# A helical minibinder against a Mycolicibacterium helix-turn-helix protein

The starting design is a 63-residue minibinder whose two helices lie against the target, a helix-turn-helix domain-containing protein from Mycolicibacterium. All structures and binding effects here are computed, not measured.

Target sequence: MYYRKRPRQSAVDTALFAERLNNLFATIHPPARGPYRNSEVTQALARRGHVLSDPYLSQLRRGIRTRPSPQTVQQLAEFFGVRTEYLDGRDSRYTRALDGELDWLRLARDESVREVTTALLALPSGVREDLLESTGSLANRGEPAVNHPRGIRLDVVSIDA

Starting binder: MSFDARFYARQYSNFAILLGGAEALYRKEPSPELERLIRPTKKALRHFAALYDEAVEEEKRRQ

Here is the predicted structure of the unmutated complex.
């Protein structure tokens, strides 16, 4: 069992595929509604002649299913309007740029983020510059543990009454 | 940890740094503009903490 050769690239591709597919679901959807349901995607693909079941798509998104067919990758990429490169598990200028754009899109739609952004834009430029210096100083103290929510939960930073 | 959980954790960390910086600056130079930033930043922290917890629970149900 342990002696059996594992296709290392296959395992990495499966995990990264699921992560990137879920990133597309989370970010690319019409304004004023939430992410597409799996059934909406599979029905859209079926209308284009590509049969993909809801349970199979769920298993792809959970990382349970191994590498999907090239046609499935192509159809999913086309549905979301991205190059198949993003779902192929590659690390490229395109995939890094797209990840950045998708992160921005997720943030831009978030109402709490919009409130913060509005307040940031309302700052006088001098105050904003001082804030960047202040936050830069704290970020330079950063530890990988700073990214762990338990170390920075709201009860530690709660100042509002 | 799932992709959603990692994304929410990253946002929480970024807003925590922003809040810390804003509060440090406010202690030195209080201003209404900083107050108007600090309040929604705290709200955003609570928001992303809740999303993180939900993403972790969803991942547990899938496993």
């Amino acid at each position: 069992m342990y002696y059996r050769k594992r296709p290392r690239q296959s395992a990495v591709d499966t995990a990264l595929f699921a992560e990137r597919l879920n990133n597309l679901f989370a970010t690319i959807h019409p304004p004023a509604r939430g992410p597409y349901r799996n059934s909406e995607v599979t029905q859209a693909l079926a209308r284009r002649g590509h049969v993909l079941s809801d349970p199979y798509l769920s298993q792809l998104r959970r990382g349970i299913r191994t590498r999907p067919s090239p046609q499935t990758v192509q159809q999913l990429a086309e549905f979301f309007g991205v190059r198949t490169e993003y779902l192929d598990g590659r690390d490229s200028r395109y995939t890094r740029a797209l990840d950045g754009e998708l992160d921005w899109l997720r943030l831009a739609r978030d109402e709490s983020v919009r409130e913060v952004t509005t307040a940031l834009l309302a700052l006088p430029s001098g105050v904003r510059e001082d804030l960047l210096e202040s936050t830069g100083s704290l970020a330079n103290r950063g530890e990988p543990a700073v990214n762990h929510p338990r170390g920075i939960r709201l009860d530690v930073v709660s100042i509002d009454a | 940890m799932s992709f959603d959980a990692r994304f929410y954790a990253r946002q929480y960390s970024n807003f925590a740094i922003l809040l810390g910086g804003a509060e440090a600056l406010y202690r030195k130079e209080p201003s209404p503009e900083l107050e108007r930033l600090i309040r929604p930043t705290k709200k955003a922290l609570r928001h992303f903490a809740a999303l993180y917890d939900e993403a972790v629970e969803e991942e547990k149900r899938r496993q």

The binder's first helix runs from target E19 and D103 toward target L131 and S134, and the second returns past target V127, E115 and D110. Each design edits the parent sequence, meaning the best binder so far.

## The two helix faces

Provided F7V+L34M is present, the binder's hold is predicted to loosen. In the parent, binder F7 rests against target D103, R106 and L107, and binder L34 against target V127. Valine offers less surface than a ring, but the design has no reliable pose to confirm that explanation.

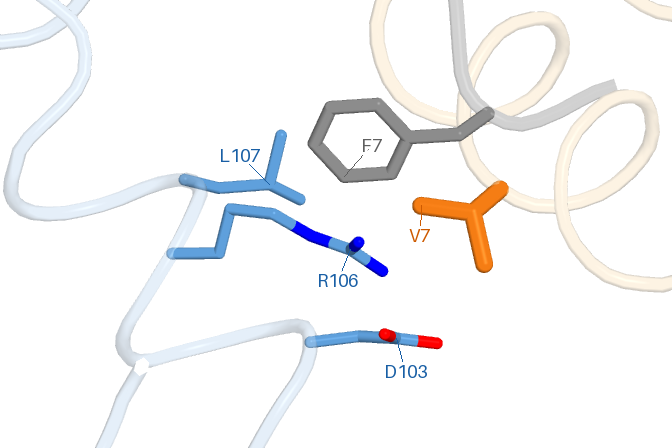
F7V beside target D103, R106 and L107, with the old side chain gray, the new one orange and target residues blue. These views use one predicted model apiece and draw its polar contacts as dashes; some don't hold up in repeat predictions, and the text doesn't count them.

Versus the parent sequence, Y8R+L18V+A22G is predicted to bind worse. Binder L18 originally packs against target L131, while the other two positions only graze the target. The new pose is uncertain, though a shorter side chain and a helix-weakening glycine could both contribute.

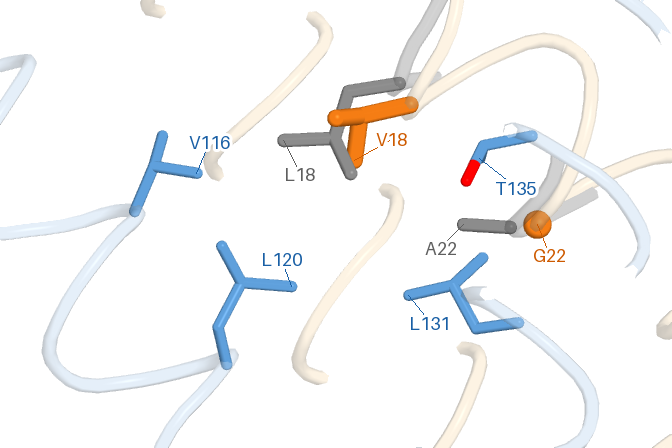
L18V and A22G near target V116, L120, L131 and T135.

For the G21I+A44Y variant, we'd expect much weaker binding than the parent's. Binder G21 forms a backbone hydrogen bond to target S134, and binder A44 skims target S112 and V116. No dependable pose emerges, perhaps because large side chains crowd these sites.

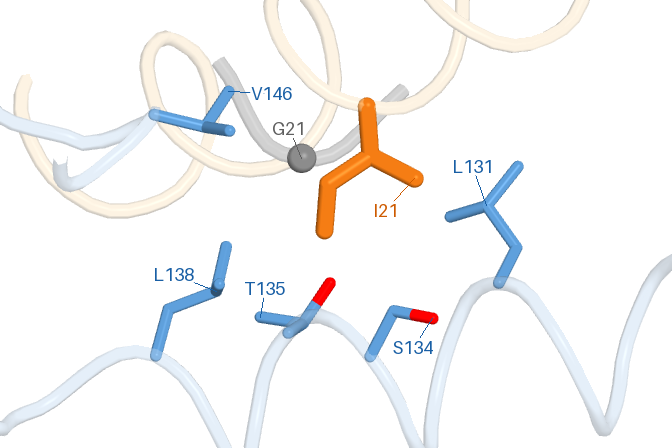
G21I near target L131, S134, T135 and L138.

Here R36S+F48H lowers predicted binding. Binder R36 hardly reaches target A119, whereas binder F48 lies against target D110 and V113. A more polar ring may suit that valine less well, but the pose is unresolved.

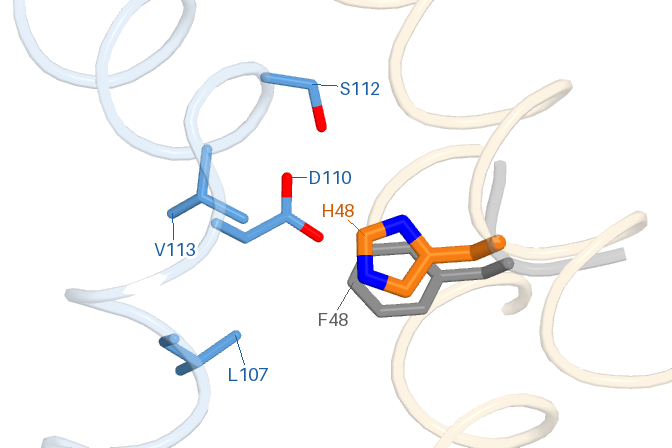
F48H near target L107, D110, S112 and V113.

With L19V+G21L+A44Q present, the modelled hold loosens. Binder L19 has no lasting target contact to lose. Positions 21 and 44 again gain bulk and the pose is again uncertain, which suggests limited room at one or both.

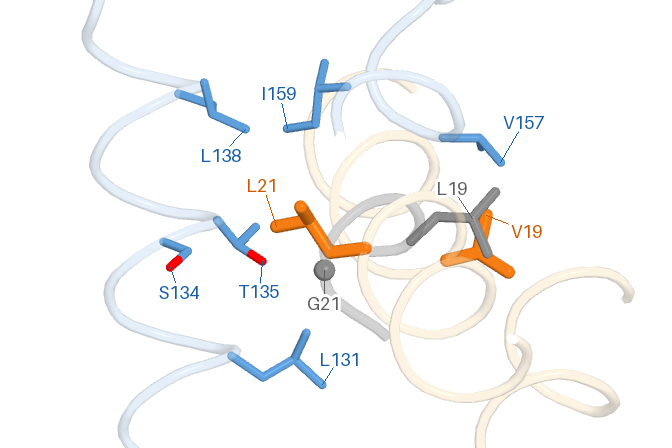
G21L and L19V with target L131, S134, T135 and L138.

## The N-terminal end and the second helix

Versus the parent sequence, F3E+P40L+L51K is predicted to bind about equally well. Binder E3 keeps phenylalanine's contact with target E19, now pairing like charges, and loses target N23. Binder L40 meets target E115 as proline did, and position 51 stays clear. The pose shifts, trading contacts elsewhere, so gains and losses may cancel.

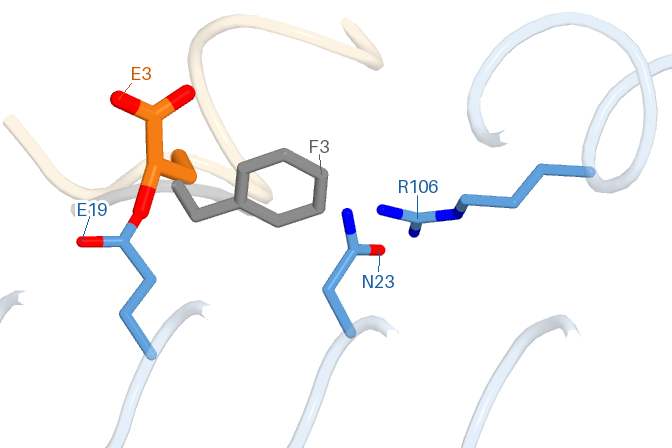
F3E beside target E19, N23 and R106.

For F7M+A44Q, we'd expect binding far weaker than the parent's. The ring against target D103, R106 and L107 becomes a flexible chain, and a long polar residue again replaces the alanine near target S112. Without a trustworthy pose, either could be responsible.

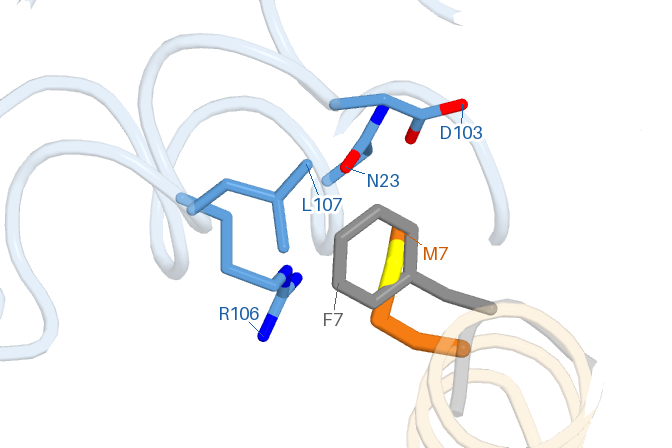
F7M near target N23, D103, R106 and L107.

Here F3H+A24E raises predicted binding and becomes the parent sequence. Binder H3 still packs against target E19 and adds hydrogen bonds to target D103 and, through backbone, E19. A polar ring plausibly suits this acidic patch. Binder E24, like alanine, only brushes target S134, and the shifted pose loses binder R6's salt bridge to target E19.

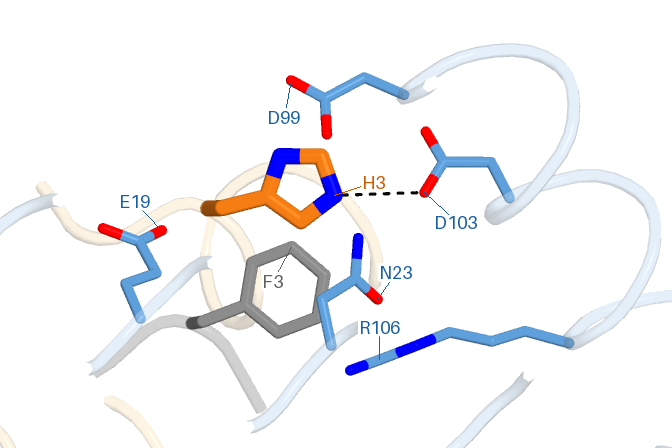
F3H among target E19, N23, D103 and R106.

Provided L25V+A44V+H47R is present, the hold is predicted to tighten, and these edits carry forward. Binder V44 packs against target S112 and V113, suggesting room for a compact nonpolar group. Binder R47 turns histidine's hydrogen bond with target D110 into a salt bridge. Binder V25 keeps target D130 but gives up L131 and S134. The pose shifts, restoring binder R6's salt bridge.

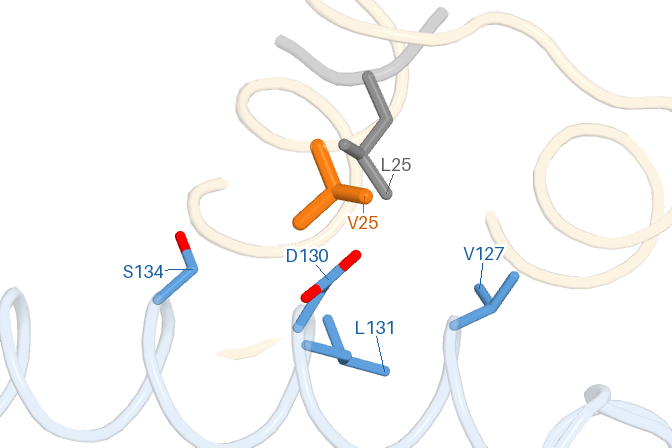
L25V near target V127, D130, L131 and S134.

Against this new parent, L34I+T41V+D53T is predicted to bind about as well. Binder I34 only grazes target L123 and V127, where leucine packed against V127, while binder V41 settles closer to target V116 than threonine did. These changes may offset each other. Position 53 remains out of contact.

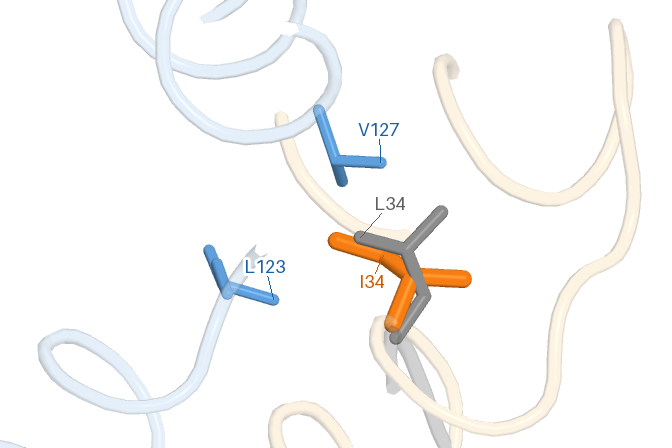
L34I beside target L123 and V127.

## Along the first helix

For R6K+I17L+K42S+F48S, we'd expect much weaker binding than the parent's. Binder positions 6 and 42 lose salt bridges to target E19 and D160, and binder S48 retains little of the ring's packing against target L107 and V113. Binder L17 exchanges target T135 for L138. The pose also moves, so no single loss can be blamed.

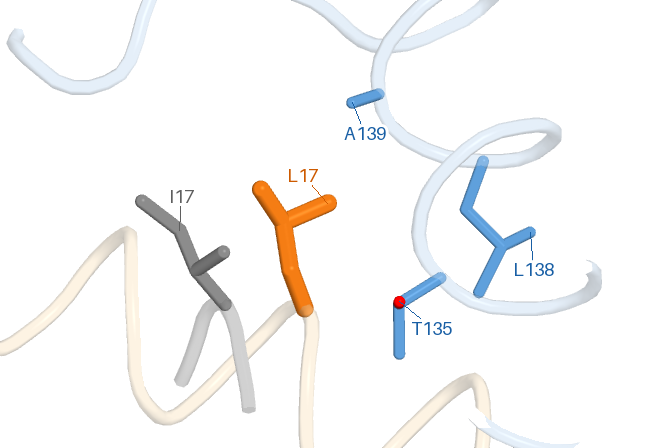
I17L beside target T135, L138 and A139.

Here I17K+K42E lowers modelled binding. Isoleucine packed against target T135 and A139, but lysine only skims this largely nonpolar patch in a shifted pose, probably a poor home for a charge. Reversing the charge at binder position 42 also removes the salt bridge to target D160.

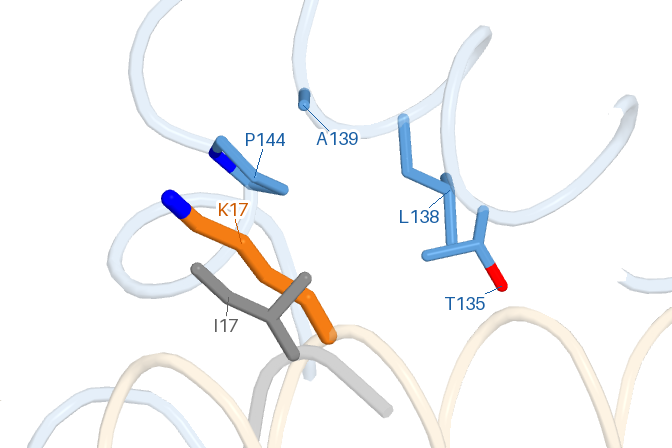
I17K near target T135, L138, A139 and P144.

With I17L+G21A+P40L+D53T present, the predicted hold tightens, giving the next parent sequence. Binder L17 adds target L138 to T135 and A139. Binder A21 replaces a backbone hydrogen bond with packing against target S134 and T135, so a methyl group seems to fit where larger groups may not. Binder L40 keeps target E115 but loses V116, and T53 makes no steady contact. Both leucines and T53 appeared in earlier designs without a gain, but A21 is never tested alone.

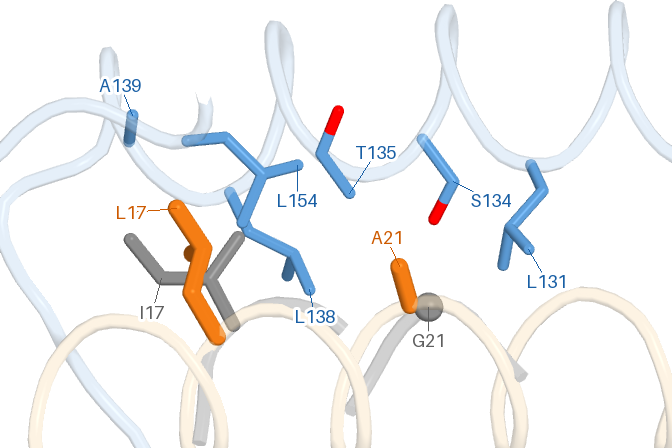
I17L and G21A against target S134, T135, L138 and A139.

Versus the parent sequence, A9L+Q11I+A16G is predicted to bind worse. Binder I11 keeps contact with target L107 but cannot make glutamine's hydrogen bond to target D103. Neither binder L9 nor G16 steadily touches the target, although glycine may weaken the helix. Binder H3 also loses contacts around target E19 and N23.

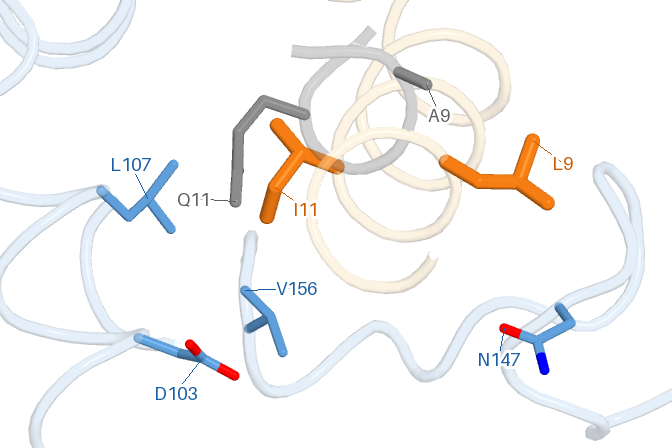
Q11I and A9L with target D103, L107, N147 and V156.

## The polar patch around target E19 and R106

For H3W+F7W+R36L, we'd expect binding on par with the parent's. Binder W3 gives up histidine's hydrogen bonds to target E19, N23 and R106 but packs against N22, N23 and A26. Binder W7 still covers target R106 and L107 and hydrogen-bonds to D103, which binder Q11 releases. Large rings appear tolerated, and position 36 loses only a glancing contact.

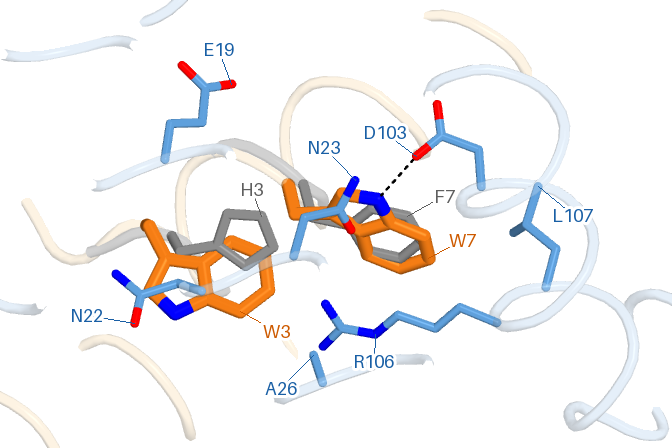
H3W and F7W with target N22, N23, A26, D103, R106 and L107.

Here H3A+Q11R sharply lowers predicted binding. Binder A3 retains only packing against target E19, losing histidine's hydrogen bonds. Binder R11 forms a salt bridge with target D103, but binder R10 loses its own, so the new charge may merely displace its neighbor.

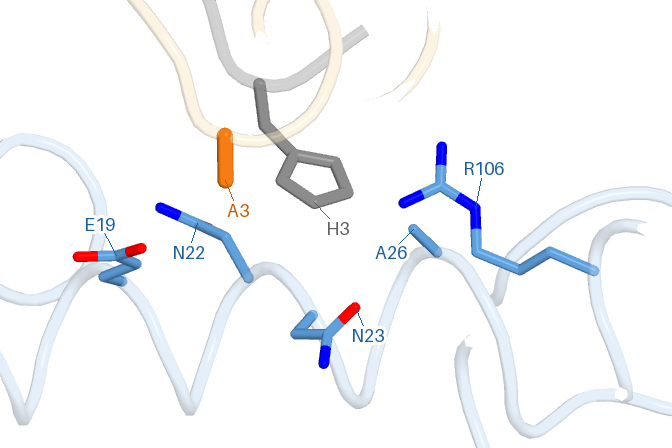
H3A near target E19, N22, N23 and R106.

Provided H3Y+R6M+R47E is present, the hold is expected to loosen. Binder Y3 packs against target E19, N23 and A26 without histidine's hydrogen bonds, and binder M6 touches target E19 without a salt bridge. Binder E47 hydrogen-bonds to target S112 but sets a negative charge beside target D110. Poorer charge matching is a likely cause.

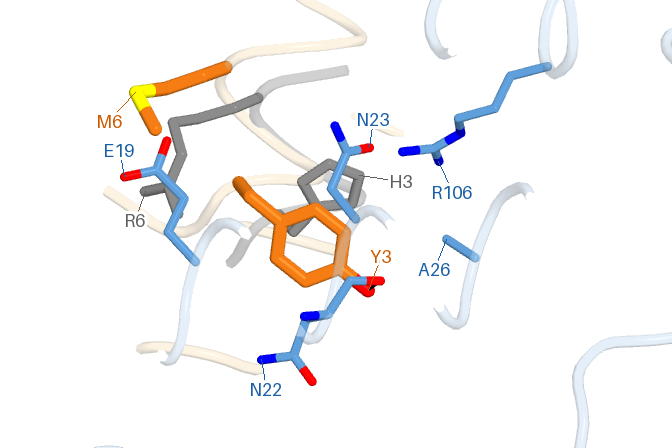
H3Y and R6M beside target E19, N23 and A26.

Versus the parent sequence, D4F+L17Q is predicted to bind worse. Binder F4 trades a salt bridge with target R106 for packing against N22, N23 and R106. Binder Q17 only brushes target T135, abandoning L138 and A139, again suggesting that this patch prefers a nonpolar partner. The pose shifts and binder H3's contacts rearrange.

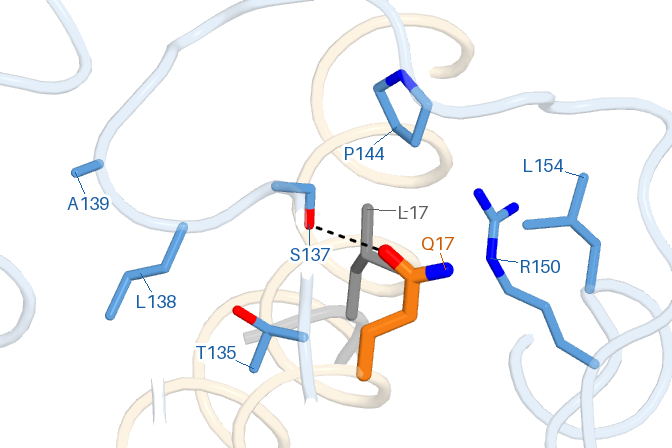
L17Q near target T135, L138 and A139.

## What the target wants

The best design carries F3H+I17L+G21A+A24E+L25V+P40L+A44V+H47R+D53T. It has a confidently modelled interface and is predicted to bind far better than the starting design.

Final binder: MSHDARFYARQYSNFALLLGAAEEVYRKEPSPELERLIRLTKKVLRRFAALYTEAVEEEKRRQ

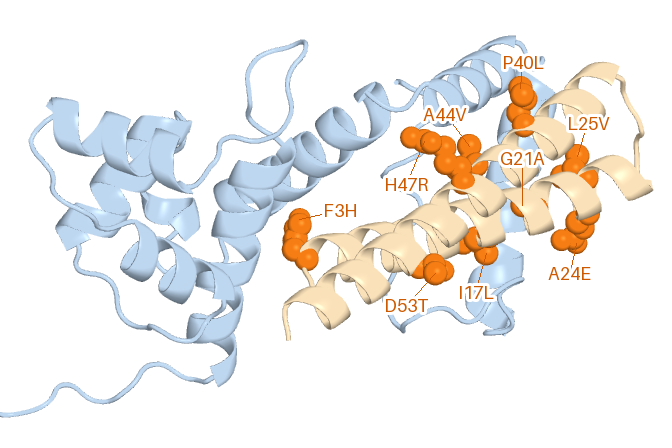
The final complex, with the target pale blue, the binder pale orange and side chains that differ from the start as orange spheres.

Because edits came in groups, preferences at single positions are inferences. At the polar end, the predictions favor histidine at binder position 3, with tryptophan tolerated, and an aromatic ring at 7 over target R106 and L107. They also favor complementary charges: binder D4 with target R106, and binder R6, R10 and R47 with target E19, D103 and D110, respectively. Binder Q11 adds a hydrogen bond to target D103.

Elsewhere, the predictions favor nonpolar side chains sized to their sites: binder L17 against target L138 and A139, binder L18 against target L120 and L131, binder A21 against target S134 and T135, and binder V44 and F48 around target V113. They argue against bulk at binder positions 21 and 44, polar residues at 17 and 48, shrinking 3 to alanine, removing the ring at 7, and placing an acid opposite target D110.